Researcher: The target is a DUF982 domain-containing protein from Phyllobacteriaceae. The site spans an acidic helical face, neighbouring strands and the N-terminus, and the binder is a nanobody.

Target sequence: MNDRMFDSAVFVKSGDNLVQEITCLEDALEFLYEWPKDRRGPIHQTALRACQRAFDSDYPLSAARDAFSGFAKAARILEEEVSTTMPWMMGRGGEGGGVTA

Starting nanobody: QVQLVESGGGVVQPGRSLRLSCAASGFTFSDYRAGWYRQAPGKQRELVASISRQGILINYADSVKGRFTISRDNSKNTMYLQMNSLKPEDTAVYYCATESLRIPGQEREEHWGQGTQVTVSS

This is the structural model for those sequences.
């Protein structure tokens, strides 16, 4: 699809034991809109506003990415290093590593 | 089985309208981002419009902004493209497509329809 790409991806833990790669504003906005309403605090609001402003106007992509990363860290879902080993762990009984099985 | 089936194409005069539909089956359509692509003879396939899983985020190619409208109805597993003020340059085979979210270490799932012809000529 057509996306506003970050300089580097942000990796986040999903609610189903997966790691999701957030590469663009659409990824970030969809993640923020899917975040449970009863767990939306000031840091979530800040990230959502920053990402929405960048999507709607010339607000810097880097600032939106930083705000999203800050949300992910505060929510304790941020994966700070790129790692492909997490999908293998999650895929042992699921989709990623065992699609043919 | 996974299927995307486009419909609504045809031959129309410039300035007229068409509405394309894409019916999805065999997978949970609401889990996928979706879009319309087109390919004219001798040209590369290009993105026309894209829509996020919940329909909140929408993008258009510059050439169609203001004339085309993408939408989706997840309860009917269907995506639409309303094409107004059609021009000869819009003549192409139109494809619907879906894609999954990005997961590290996994290839992103993509699904494609077979396409529907749209011809705009006087």
């Amino acid at each position: 699809m057509n996306d506003r790409m970050f300089d580097s991806a942000v990796f986040v833990k999903s609610g189903d034991n997966l790691v999701q790669e957030i590469t663009c504003l659409e990824d970030a906005l969809e993640f923020l809109y899917e975040w449970p309403k009863d767990r939306r605090g000031p840091i979530h609001q800040t990230a959502l506003r920053a990402c929405q402003r960048a999507f709607d106007s010339d607000y810097p992509l880097s600032a939106a990415r930083d705000a999203f990363s800050g949300f992910a860290k505060a929510a304790r879902i941020l994966e700070e290093e790129v790692s492909t080993t997490m999908p293998w762990m999650m895929g042992r009984g699921g989709e990623g590593g065992g699609v043919t099985a | 089985q996974v299927q995307l089936v486009e419909s609504g194409g045809g031959v129309v005069q410039p300035g007229r309208s068409l509405r394309l539909s894409c019916a999805a089956s065999g997978f949970t359509f609401s889990d996928y981002r979706a879009g319309w692509y087109r390919q004219a003879p001798g040209k590369q396939r290009e993105l026309v419009a894209s829509i996020s899983r919940q329909g909140i985020l929408i993008n258009y190619a510059d050439s169609v902004k203001g004339r085309f409208t993408i939408s989706r109805d997840n309860s009917k597993n269907t995506m639409y493209l309303q094409m107004n003020s059609l021009k000869p340059e819009d003549t192409a085979v139109y494809y619907c497509a879906t894609e999954s979210l990005r997961i590290p270490g996994q290839e992103r799932e993509e699904h494609w329809g077979q396409g529907t012809q749209v011809t705009v000529s006087s």

Modeller: All structures and binding outcomes here are computational estimates, not measurements. Numbering runs sequentially along each chain rather than following an antibody scheme.

Researcher: What does R33I do in the binder's CDR1?

Modeller: It is predicted to weaken binding. Arg33 rests against target Met1 and forms salt bridges with Asp27 and Glu30. Isoleucine cannot pair with those acids, which may explain why no reliable pose emerges.

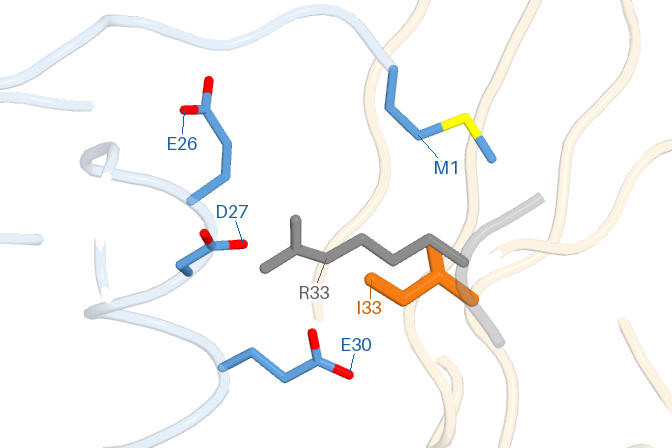
R33I near target Met1, Glu26, Asp27 and Glu30, with the old side chain gray, the new orange and target residues blue. Each close-up shows one of several predicted models, with close polar atoms joined by dashes; the description keeps to bonds found in a majority of the models.

Researcher: And E99M, in CDR3?

Modeller: This is predicted to be damaging. Glu99 lies against target Met1, while the methionine variant cannot be placed with confidence. That contact alone doesn't explain the loss.

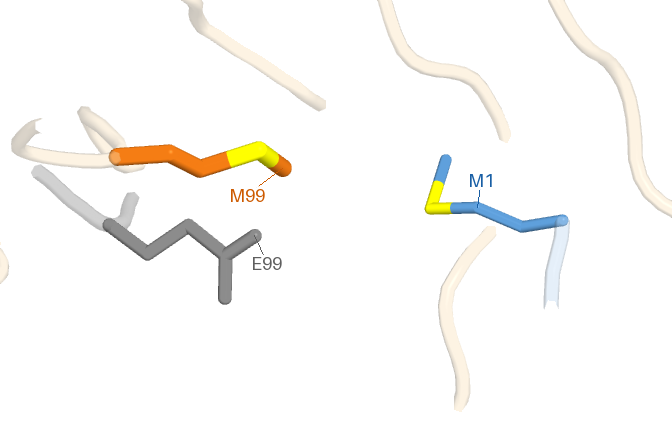
E99M beside target Met1.

Researcher: What about S50W, in CDR2?

Modeller: It is predicted to be tolerated, without clear benefit. Serine only grazes target Met1 and Glu26, whereas tryptophan presses against both, but binder Leu57 loses its contact with Glu26. The starting design remains the parent, the best so far.

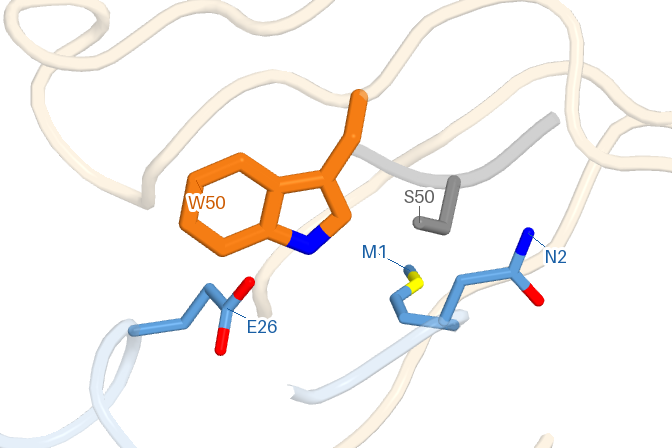
S50W with target Met1, Asn2 and Glu26.

Researcher: How does R33Y/Q54K/T98Y fare, across all three CDRs?

Modeller: The combination is predicted to weaken binding, and its pose is uncertain. It removes Arg33's salt bridges, replaces Gln54 beside target Glu34, and enlarges Thr98, which has no consistent target contact. Losing arginine is a plausible cause, but this trial doesn't isolate it.

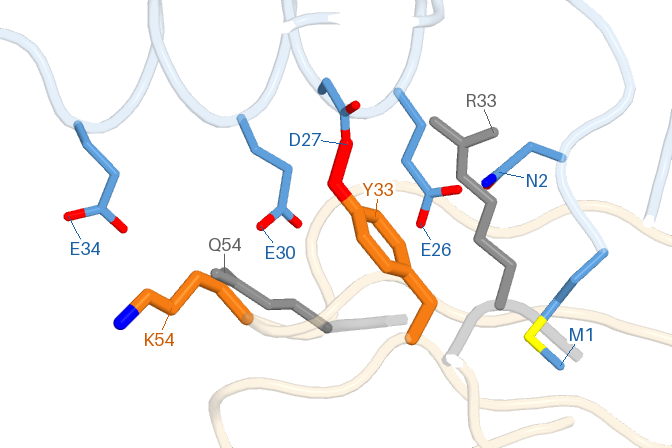
R33Y/Q54K near target Met1, Asp27, Glu30 and Glu34.

Researcher: What happens with R53K, in CDR2?

Modeller: It is predicted to strengthen binding and gives a new parent. Lysine keeps the backbone hydrogen bond to target Glu30 and the salt bridge to Glu34, while the Glu30 salt bridge gives way to packing. Binder Arg108 also gains a salt bridge with target Asp27, so the benefit may be indirect.

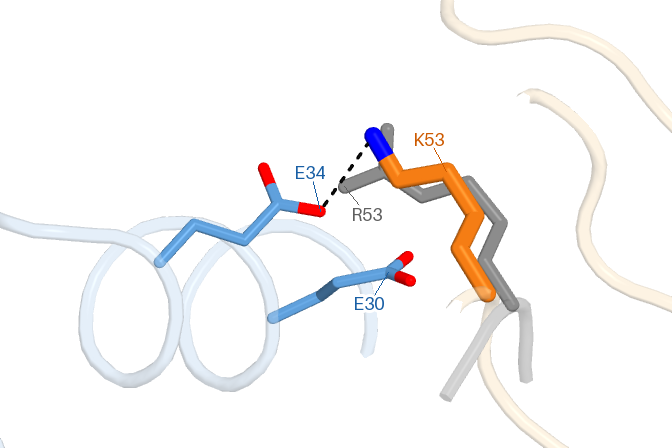
R53K with target Glu30 and Glu34.

Researcher: And P104V, in CDR3?

Modeller: This edit is predicted to be advantageous and is carried forward. Proline contacts target Phe11, Val19, Gln20, Glu21 and Val82. In a shifted pose, valine keeps Phe11 and Val19 and adds a backbone-to-backbone hydrogen bond with Val19. Proline lacks an amide hydrogen, so valine probably pairs better with this strand.

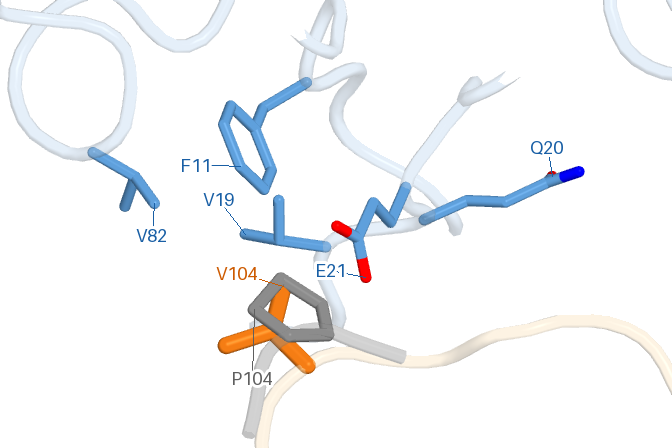
P104V among target Phe11, Val19, Gln20, Glu21 and Val82.

Researcher: What does I56N do in CDR2?

Modeller: Asparagine is predicted to be tolerated, and the parent stays. Like isoleucine, it sits against target Tyr33, which binder Leu57 also reaches as the pose moves. Position 56 apparently needn't be hydrophobic.

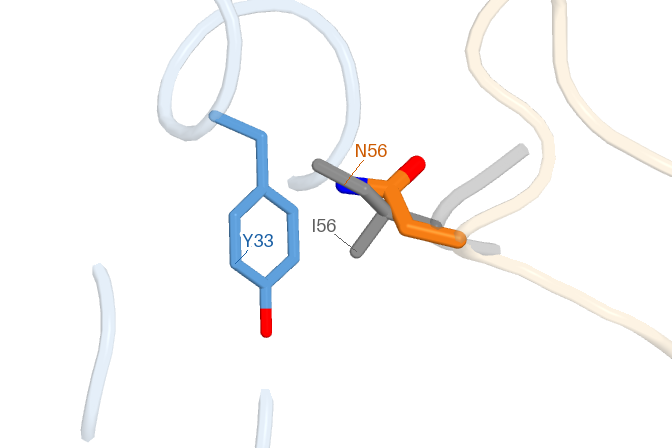
I56N beside target Tyr33.

Researcher: How about K53R/I56D/L101R, across CDR2 and CDR3?

Modeller: Together they are predicted to strengthen binding, and all enter the parent. Restored Arg53 pairs with target Glu30 as well as Glu34, Asp56 stays against target Tyr33, and Arg101 takes over leucine's contact with target Gln20. The pose shifts, bringing binder Gln54 against Glu34. No single edit can be credited, especially since the earlier comparison favors lysine at 53.

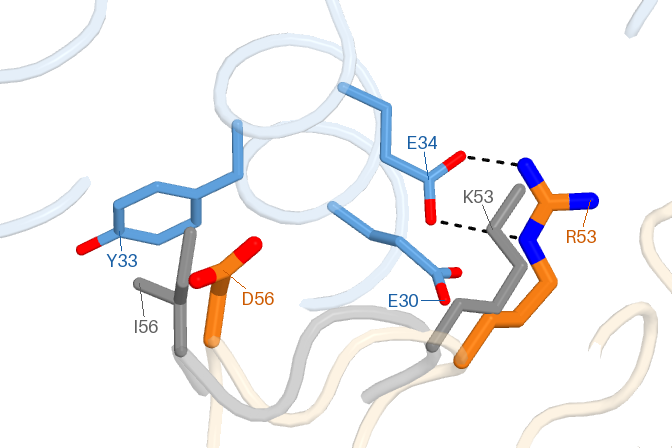
K53R/I56D with target Glu30, Tyr33 and Glu34.

Researcher: What comes of R33S/S52Y/R101Y?

Modeller: It is predicted to be severely damaging, leaving no dependable pose. In the parent, Arg33 pairs with target Asp27 and Glu30, Ser52 lies against Glu30, and Arg101 meets target Gln20. Lost positive charge and added bulk could both contribute.

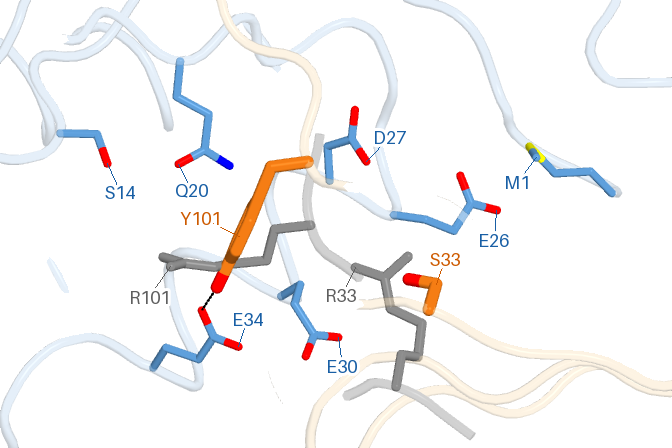
R33S/R101Y near target Gln20, Asp27 and Glu30.

Researcher: And E99R?

Modeller: The charge reversal is predicted to weaken binding. Glu99 has no persistent target contact in this parent, and arginine merely brushes target Glu26. The pose changes and binder Leu57 leaves target Phe55. Since methionine also fares poorly, glutamate may help position CDR3.

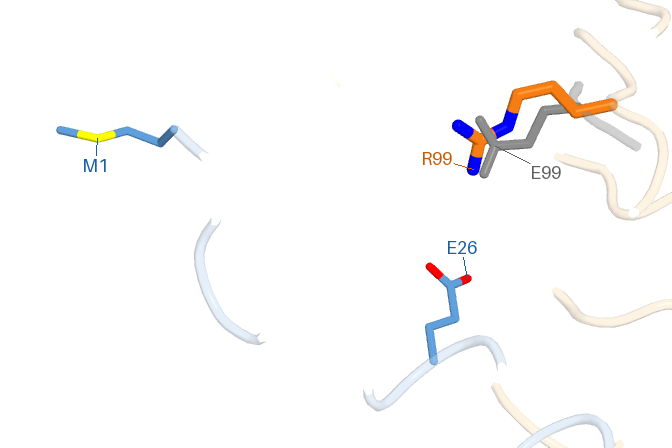
E99R with target Met1 and Glu26.

Researcher: What about I103F, in CDR3?

Modeller: Phenylalanine is predicted to be advantageous and joins the parent. Both side chains contact target Leu18 and Gln20, but the ring may cover them better. The target's N-terminus also gains contacts: binder Arg33 pairs with Asp3, framework Tyr37 hydrogen-bonds to Met1's backbone, and framework Leu47 meets Asn2.

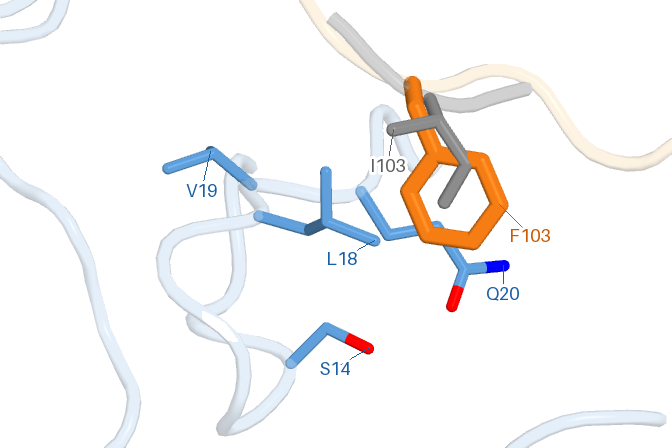
I103F with target Ser14, Leu18, Val19 and Gln20.

Researcher: How does S52E fare in CDR2?

Modeller: It is predicted to weaken binding greatly, with no trustworthy pose. Serine sits against target Glu30, so a longer, negative side chain probably brings crowding and repulsion.

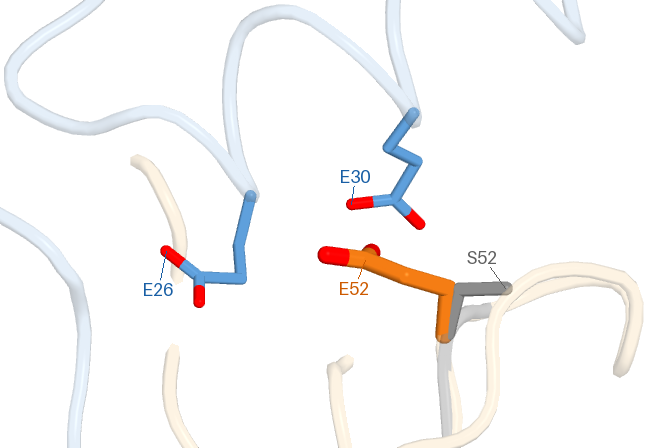
S52E laid onto the parent's pose, near target Glu26 and Glu30.

Researcher: And L57G, in the same loop?

Modeller: Glycine is predicted to be damaging. Leucine nestles among target Glu26, Leu29, Tyr33 and Phe55, whereas glycine scarcely reaches Tyr33. The pose shifts and binder Leu47 loses the target's N-terminus, suggesting that leucine is an anchor.

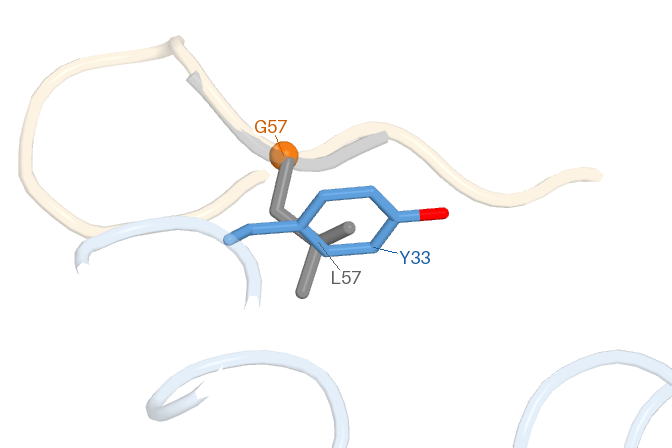
L57G near target Tyr33, with the old binder laid onto the new pose.

Researcher: What does L57M do?

Modeller: This too is predicted to weaken binding. Methionine retains target Glu26, Leu29 and Tyr33 but misses Phe55, and some N-terminal contacts disappear. Leucine's branched shape seems to matter beyond its hydrophobicity.

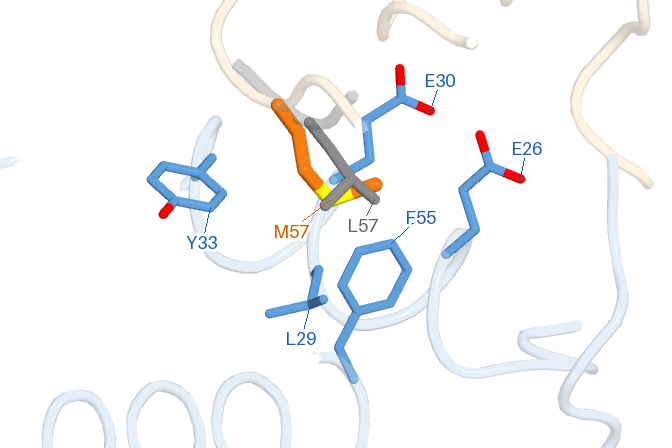
L57M among target Glu26, Leu29, Tyr33 and Phe55.

Researcher: What about R33K/D56I/R101I?

Modeller: The set is predicted to be highly damaging. In an altered pose, Lys33 keeps the salt bridge to target Asp27 but loses Asp3 and Met1. Ile56 still meets target Tyr33, and Ile101 contacts target Gln20 more fully than arginine does. Lysine's smaller charged group may be at fault, though the edits aren't separated.

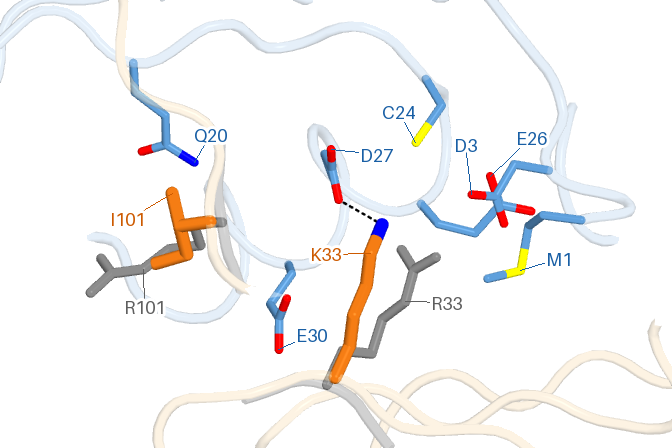
R33K/R101I near target Met1, Asp3, Gln20 and Asp27.

Researcher: And R102K, in CDR3?

Modeller: It is predicted to be tolerated, leaving the parent unchanged. Both residues hydrogen-bond backbone to backbone with target Glu21. Lysine adds packing and a salt bridge there without clear gain, so the backbone pairing may matter more.

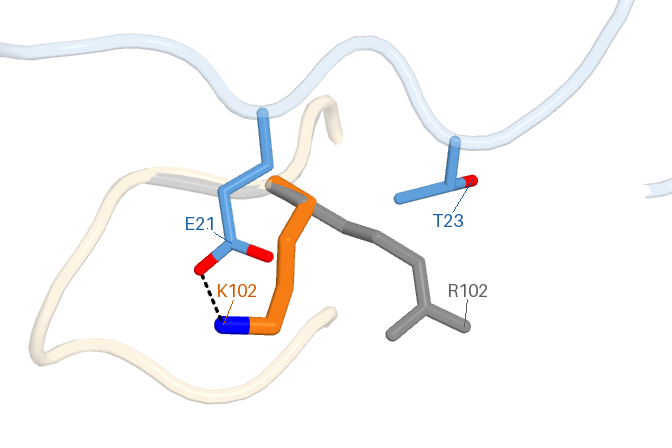
R102K with target Glu21 and Thr23.

Researcher: Which design is best overall?

Modeller: The one carrying I56D/L101R/I103F/P104V, with position 53 back to arginine. It is predicted to bind far better than the start, with a confidently modelled interface.

Final sequence: QVQLVESGGGVVQPGRSLRLSCAASGFTFSDYRAGWYRQAPGKQRELVASISRQGDLINYADSVKGRFTISRDNSKNTMYLQMNSLKPEDTAVYYCATESRRFVGQEREEHWGQGTQVTVSS

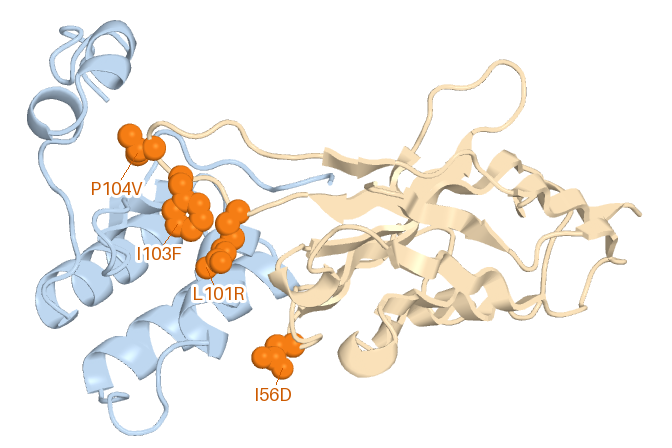
The final complex, with the target pale blue, the binder pale orange and side chains differing from the start as orange spheres.

Researcher: What does this target want from a binder?

Modeller: The predictions favor positive side chains facing its acids: Arg33 toward target Asp3 and Asp27, and arginine or lysine at 53 toward Glu30 and Glu34. They favor a small, neutral Ser52 and a branched Leu57 against target Leu29, Tyr33 and Phe55. In CDR3, they favor aromatic Phe103 over target Leu18 and Gln20, with the backbones of 102 and Val104 pairing along the strand. Binder positions 50, 56 and 102 accept the replacements tried.

The predictions argue against an acid at 52, glycine or methionine at 57, and replacing Glu99, even with a positive charge. Every variant lacking Arg33 is also predicted to bind more weakly, so that arginine is best kept.